Changing a nanobody against a DUF2218 protein

The target was a DUF2218 domain-containing protein from Alphaproteobacteria, and the binder was a nanobody (VHH). All structures and outcomes described here were computed rather than measured.

Target sequence: MTKTIATVPTEHGWKYVQQLCKHWSHKLEVDLGDQKGTVKFDNAIAVMTCDEAGLTVTIEAESEDLLERFKGVVSSHLDRFAFREAPLPFDWKPA

Starting nanobody: QVQLVESGGGLVQPGRSLRLSCAASGYTFDIEPMAWYRQAPGKQRELVASIDDDFTPKYADSVKGRFTISRDNGKNTVYLQMNSLKPEDTAVYYCNVDRNNYWGQGTQVTVSS

Computed backbone of the complex, before any changes:
């Protein structure tokens, strides 16, 4: 398993997390908690948490190729929801 | 190796139609958003239309009602039906998958008398 993390300074992160979890709720296993959303893909998991500093996204995947795929899947969807401030400044770091 | 190949561009008169296709190979994009961008001379590249994996489309205001985006996940392909073309639609049109990662090389659309 390989892992990456990005923190995006946005005041609207919780809205975007809820939108993304709703988007996939009939297709994927999603869990929505207090300022936290989890999306399970077949070969990866994305965990999104929100606080005053912004939106933090952690992705864990079974390979580096899958990690690159799901970084794109998650960031592109969040950009679609965040149209007023897109592109969101994802700065992906190894975790 | 991932490739995105646009086709269907050309020179047409105003009021006519074109259908662009973008075939992806080397990877199947079944949960990524797919999009068309365009860049006219002297202008920045702009979003024309996008379509999510649930087939929800979005359009730039300048093309609403004239252009239709669609996708076929089984063929790994995104389409742009362009009707009622105007000279202002003249641009290089780019296919995009997953905004941050994969772009095609573009196809020229020229609308002129």
């Amino acid at each position: 398993m390989t892992k990456t993390i990005a923190t995006v300074p946005t005041e609207h992160g919780w809205k975007y997390v809820q939108q993304l979890c709703k988007h996939w709720s009939h297709k994927l296993e999603v869990d929505l908690g207090d300022q936290k959303g989890t999306v399970k893909f077949d070969n990866a998991i994305a965990v999104m948490t929100c606080d005053e500093a912004g939106l933090t996204v952690t992705i864990e995947a079974e390979s580096e190729d899958l990690l690159e795929r799901f970084k794109g899947v998650v960031s592109s969807h969040l950009d679609r929801f965040a149209f007023r401030e897109a592109p969101l400044p994802f700065d992906w770091k190894p975790a | 190796q991932v490739q995105l190949v646009e086709s269907g561009g050309g020179l047409v008169q105003p009021g006519r139609s074109l259908r662009l296709s973008c075939a992806a190979s080397g990877y199947t994009f079944d949960i990524e958003p797919m999009a068309w961008y365009r860049q006219a001379p002297g202008k920045q590249r702009e979003l024309v239309a996008s379509i999510d994996d649930d087939f929800t489309p979005k359009y730039a205001d300048s093309v609403k009602g004239r252009f239709t985006i669609s996708r076929d996940n089984g063929k790994n392909t995104v389409y742009l039906q362009m009707n009622s073309l105007k000279p202002e639609d003249t641009a290089v049109y780019y296919c995009n998958v997953d905004r941050n990662n994969y772009w095609g090389q573009g196809t020229q659309v020229t609308v002129s008398s």

Residues are numbered sequentially along each chain, not by an antibody scheme. The starting design sat on a mostly helical surface. In CDR1, D30 and E32 formed salt bridges with target R69, I31 lay against target F41, R69, F70 and V73, and P33 rested on target S76, H77 and R80. CDR2 made polar contacts with target H23, W24, K27, H77 and R80, while CDR3 reached target G72 and S76. Each mutant was built from and compared with the parent sequence, meaning the best design up to that point.

1. The first change was D98→E in CDR3, where the aspartate lay against target G72 and hydrogen-bonded to target S76. Put simply, the binder was predicted to stick much less tightly, and the parent sequence was kept. The mutant could not be placed on the target with confidence. Moving the negative charge one carbon farther out may have left it without a suitable partner.

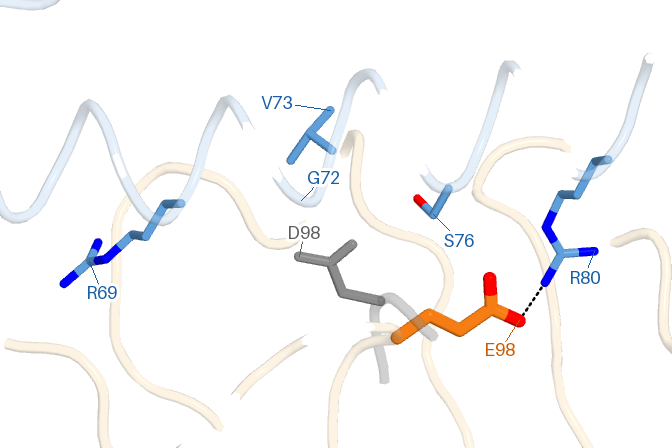
D98→E near target G72, S76 and R80, with the old side chain gray, the new one orange and target residues blue. Dashes in these pictures mark polar contacts in a single prediction; only those that persist from model to model count as bonds in the text.

2. In I31→L + K58→I, the isoleucine had touched target F41, R69, F70 and V73, while the lysine had hydrogen-bonded to the backbone of target R80, close to its positive charge. Predicted engagement of the target intensified, and this mutant became the parent sequence. Binder L31 now met target K27, F41 and V73, and binder I58 lay against target R80. A better hydrophobic fit or relief of charge repulsion could explain the gain, but neither change was tested alone.

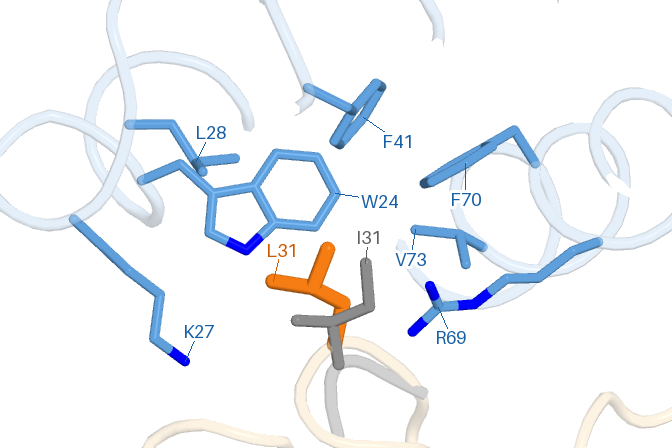
I31→L among target K27, F41, F70 and V73.

3. T28→L replaced a CDR1 threonine whose backbone hydrogen-bonded to target R69. The variant performed worse than the parent sequence in the prediction and was dropped. The leucine leaned on target R69 and F70, and binder D53 gained a backbone hydrogen bond to target K27. However, binder D30 lost its salt bridge to target R69, binder E32 left target V73, and binder D52 lost its hydrogen bond to target H77. Accommodating the larger side chain probably disturbed these contacts.

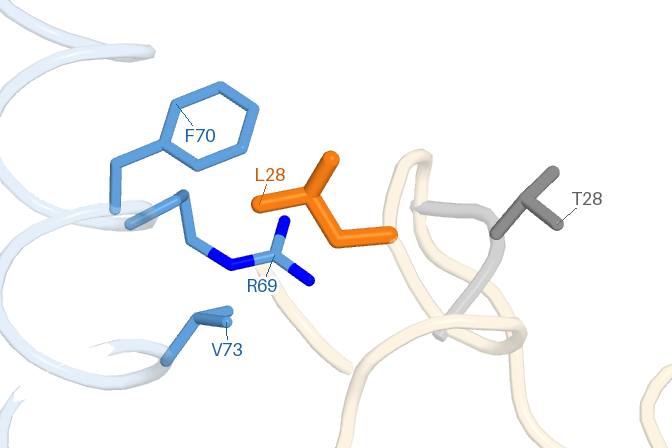
T28→L beside target R69, F70 and V73, with the old binder superimposed on the new pose.

4. D54→Y + I58→E altered two CDR2 residues, which had rested on target H23 and R80, respectively. The pair was expected to loosen the binder's hold and was not kept. The nanobody adopted a different pose, with its Y54 against target W24, K27, L28 and F41, while its E58 found no lasting partner. The tyrosine may have drawn the loop toward that largely hydrophobic patch, though either change could have caused the loss.

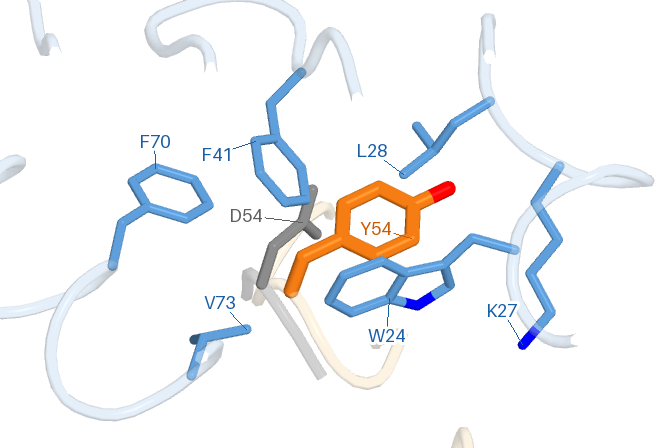
D54→Y near target W24, K27, L28 and F41, with the old binder overlaid on the new pose.

5. E32→D shortened a CDR1 residue that formed a salt bridge with target R69 and touched target V73. Computed engagement persisted essentially unchanged, so the parent sequence stayed. The aspartate kept the salt bridge but no longer reached V73. Binder L31 gained a backbone hydrogen bond to target H77, and binder R99 lost a salt bridge to target D79. Charge seemed to matter more than length at position 32.

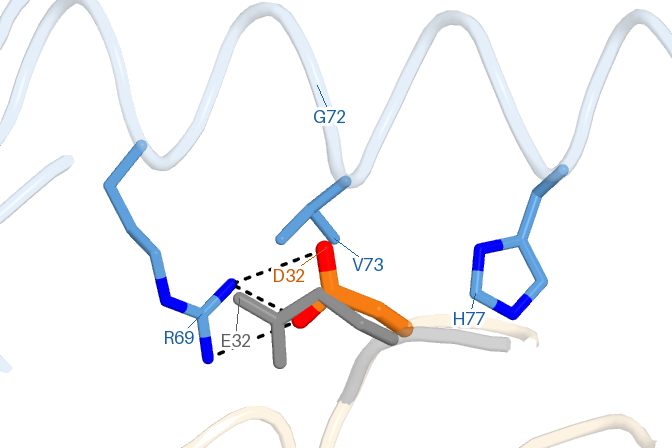
E32→D beside target R69 and V73.

6. Next came D52→E + R99→Y. The aspartate had lain against target H77 and R80, hydrogen-bonding to the first and pairing its charge with the second, and the arginine had formed a salt bridge with target D79. This variant was predicted to perform far worse than the parent sequence and was discarded. No reliable pose emerged. One charge pair had been lengthened and another removed, so the damage could not be assigned to either.

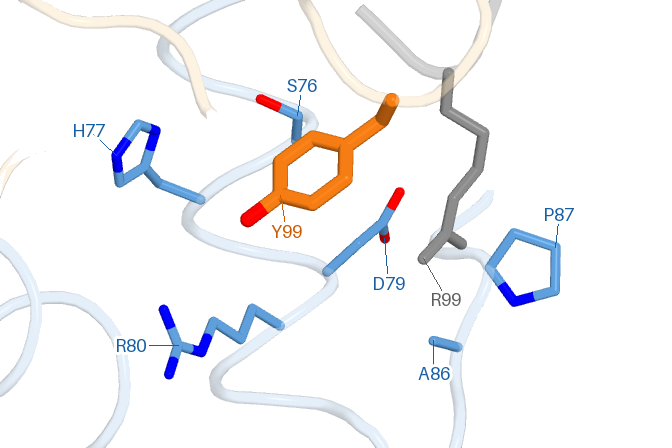
R99→Y near target S76, D79 and R80.

7. Y27→D replaced a CDR1 tyrosine that, in this parent sequence, only grazed target D65 and L66. In short, the binder was predicted to stick about as tightly as before, and the change was not adopted. The aspartate made no consistent contact, and binder R99 stopped resting on target D79. Position 27 apparently contributed little, since exchanging an aromatic ring for a small acid hardly mattered.

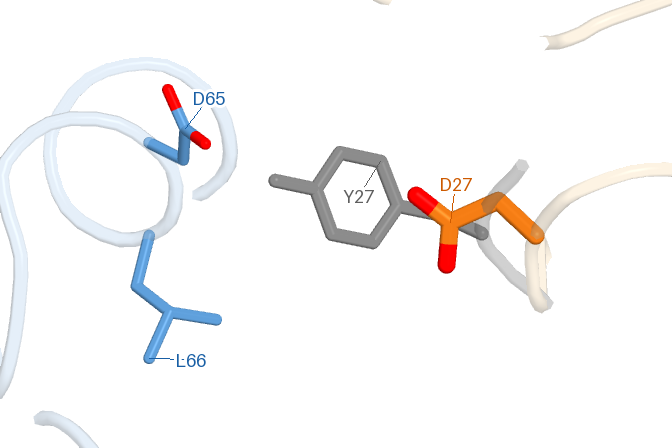
Y27→D near target D65 and L66.

8. In I51→Y + I58→D, both isoleucines lay near target R80, the first just brushing it and the second packed against it. Modelled engagement waned sharply, and the parent sequence was retained. The mutant had no dependable placement on the target. A bulky ring at position 51 may have distorted CDR2, or the aspartate may have sacrificed useful nonpolar contact. An acid near an arginine was evidently no guarantee of a gain.

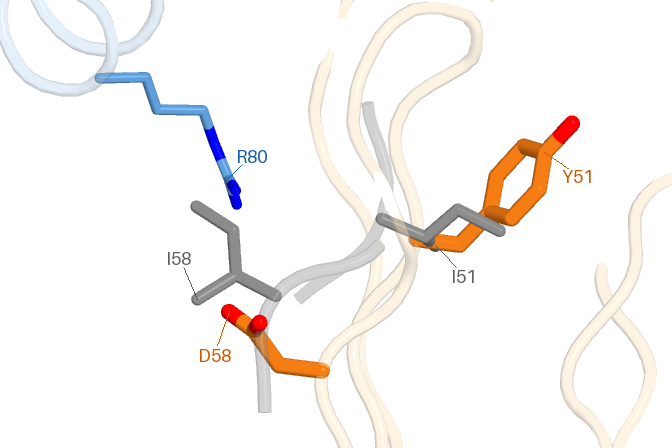
I51→Y + I58→D near target R80.

9. L31→F enlarged the CDR1 residue lying against target K27, F41 and V73. The variant fared worse than the parent sequence in the calculation and was set aside. The phenylalanine kept those neighbors and also reached target L28 and F70, so the contacts alone did not explain the decline. Its rigid ring may have fitted the patch less comfortably than leucine.

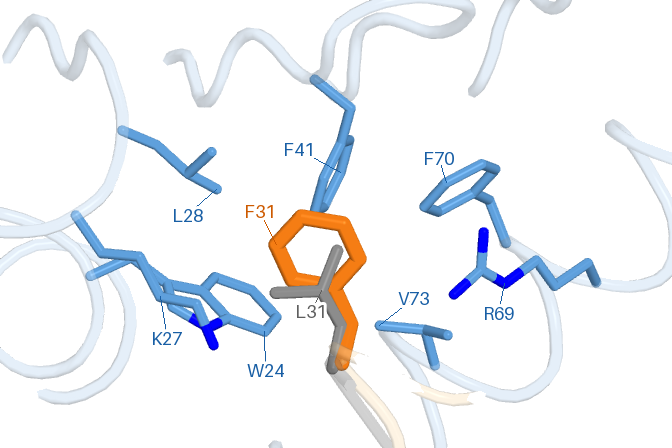
L31→F among target K27, L28, F41, F70 and V73.

10. D98→M changed the CDR3 aspartate, which by now touched only target G72. Simply put, the binder was predicted to stick more tightly, and this mutant became the parent sequence. The methionine lay against target R80, although binder D52 lost its hydrogen bond to target H77 and binder R99 its packing on target D79. Since the similarly long glutamate had done badly in an earlier parent sequence, the benefit probably came from having an uncharged, nonpolar side chain here.

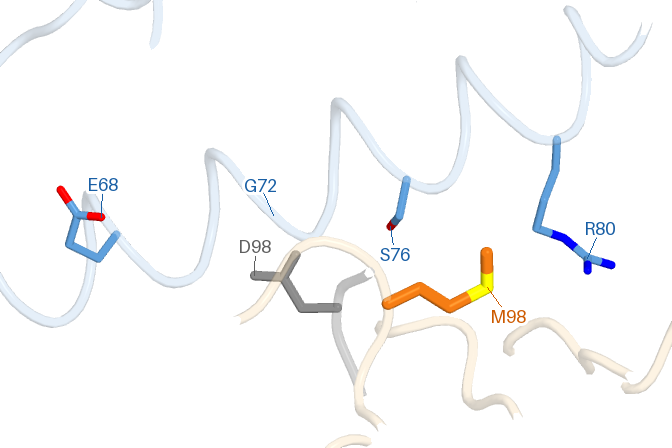
D98→M near target G72, S76 and R80.

11. D53→E + R99→I altered two well-connected residues. The aspartate hydrogen-bonded to target H23, W24 and H77 and held target K27 by a salt bridge and a backbone hydrogen bond. The arginine lay along target S75, S76 and F90, paired with target D79 and hydrogen-bonded to the backbone of target L88. Predicted engagement fell steeply, and neither change was kept. The glutamate preserved the bonds to H23, W24 and H77 but lost K27, the isoleucine had no stable contact, and binder D54 lost its hydrogen bond to target H23. Both changes removed salt bridges, so both may have contributed.

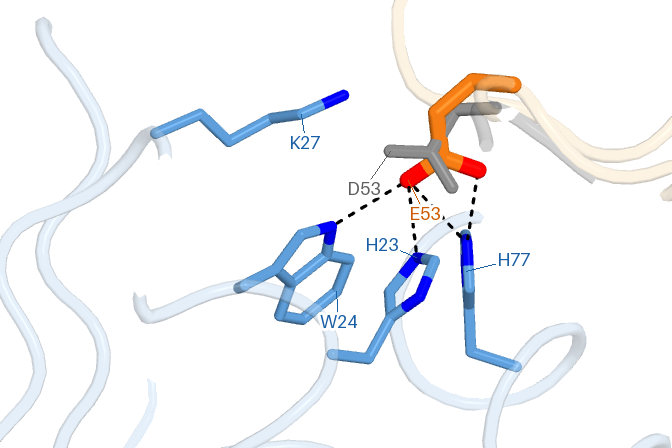
D53→E among target H23, W24, K27 and H77.

12. D52→P + T56→K involved two CDR2 residues that held target R80, the aspartate through packing and a salt bridge and the threonine through a backbone hydrogen bond. The computed performance was far below that of the parent sequence, which remained in place. No convincing pose was found. Proline removed a negative charge and constrained the backbone, while lysine added a positive charge near R80, and either could have upset the loop.

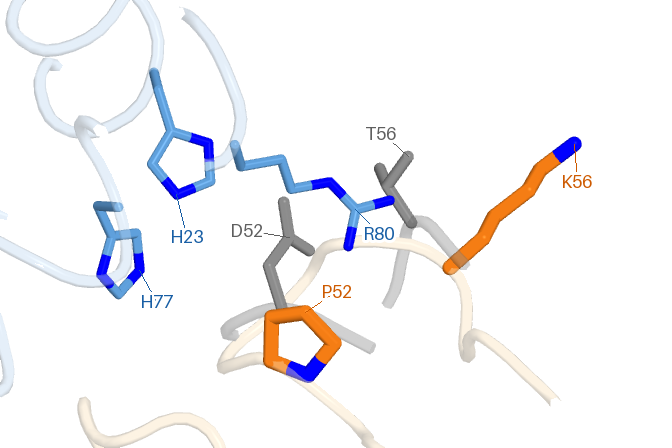
D52→P + T56→K near target H23, H77 and R80.

13. I58→W exchanged the isoleucine resting on target R80 for the largest aromatic residue. The change was predicted to weaken binding greatly and was rejected. The tryptophan made no sustained contact, and hydrogen bonds gained from binder D52 to target H77 and from binder R99 to target S75 did not compensate. Taken with the acidic mutants, this suggested that position 58 suited a compact nonpolar side chain.

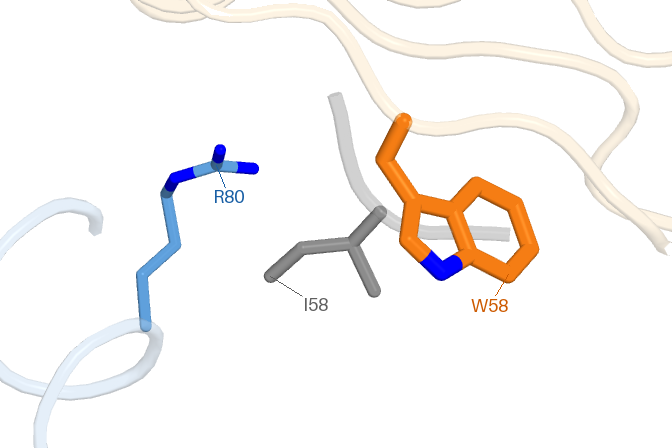
I58→W near target R80.

14. R99→L replaced only the CDR3 arginine that contacted target S75, S76, D79, L88 and F90. Engagement waned in the model, and the arginine was kept. The leucine merely skimmed target G72, though binder D52 regained its hydrogen bond to target H77. Leucine presumably lacked the reach and the charged tip needed to join target D79 and the backbone of L88. This single change supported a role for the arginine that the double mutants had only suggested.

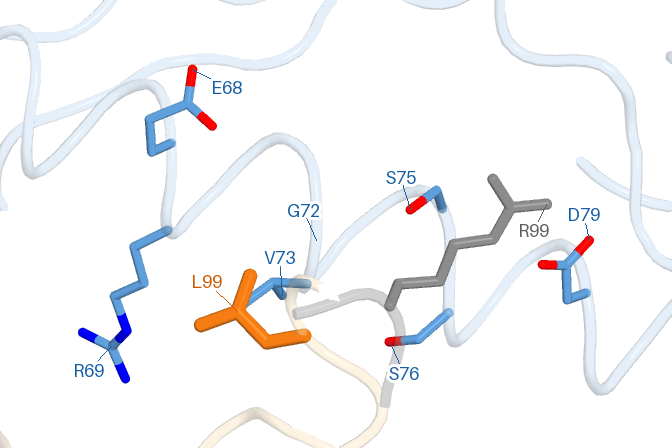
R99→L near target G72, S75, S76 and D79.

15. P33→I replaced the CDR1 proline seated on target S76, H77 and R80. The variant was predicted to perform far better than the parent sequence and took its place. The isoleucine touched the same residues, but contacts appeared elsewhere: binder S50 made a backbone hydrogen bond to target R80, binder D54 hydrogen-bonded to target H26, and binder R99 settled against target G72. A branched side chain may have filled the space better, or removing proline may have freed the backbone, letting the other loops sit closer.

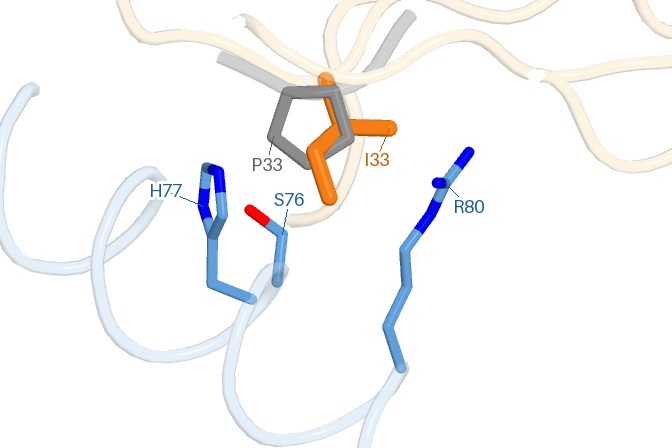
P33→I against target S76, H77 and R80.

16. In L31→R + R99→S, the leucine had lain on target F41 and V73, and the arginine had stretched across target G72, S75, S76 and F90 while bonding to target D79 and L88. The binder was expected to stick much less tightly, so both changes were dropped. Binder R31 retained only target V73, binder S99 retained only target G72, and binder E32 lost its packing on target R69. A charge on the hydrophobic patch and the loss of the long arginine were both plausible causes.

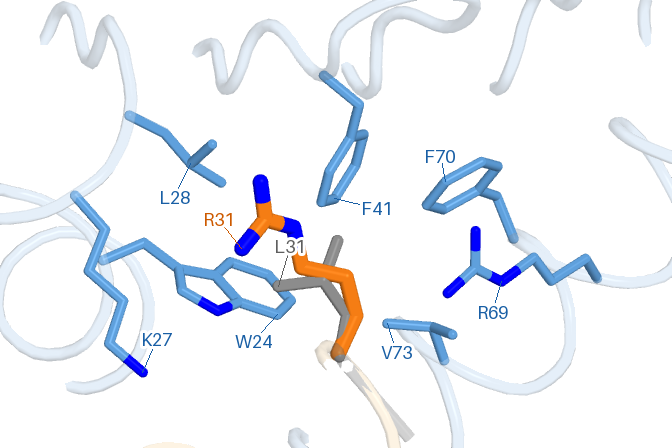
L31→R near target K27, F41 and V73.

17. I51→V trimmed the CDR2 isoleucine that made only glancing contact with target R80. Predicted engagement remained about the same, and the parent sequence was kept. The valine touched R80 just as lightly, suggesting that the missing carbon had done little at the interface.

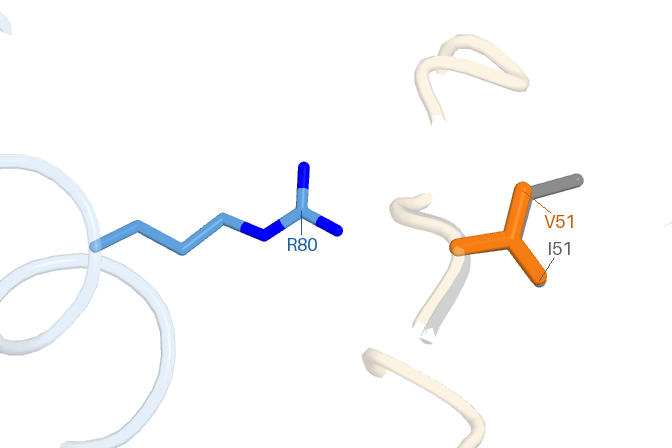
I51→V near target R80.

The best design was mutant 15, carrying I31→L + P33→I + K58→I + D98→M. It was predicted to bind far better than the starting nanobody, with a confidently modelled interface.

Final sequence: QVQLVESGGGLVQPGRSLRLSCAASGYTFDLEIMAWYRQAPGKQRELVASIDDDFTPIYADSVKGRFTISRDNGKNTVYLQMNSLKPEDTAVYYCNVMRNNYWGQGTQVTVSS

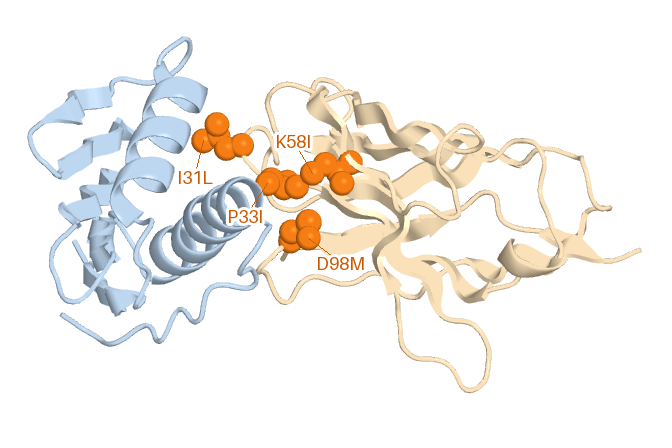
The final complex, with the target pale blue, the binder pale orange and the side chains that differ from the start as orange spheres.

For this target, the predictions favored medium-sized nonpolar side chains set among specific charge pairs. The clearest gain came from isoleucine at binder position 33, over target S76, H77 and R80. Leucine suited position 31, on target F41 and V73, and isoleucine suited position 58, on target R80, although these two arrived together. Methionine was preferred to aspartate at position 98, even though it showed no steady contact in the final complex.

The favored polar contacts joined binder D30 and an acid at position 32 to target R69, binder D52 to target R80, and binder D53 and D54 to the region around target H23 and K27. Binder S50 and T56 added hydrogen bonds to target R80, and binder R99 reached target D79 and the backbone of L88. Positions 27 and 51 tolerated aspartate and valine, respectively. The predictions argued against large aromatic rings at positions 31 and 58, leucine at 28, glutamate at 98 and the loss of R99. They also disfavored replacing the CDR2 aspartates, though that evidence came only from double mutants.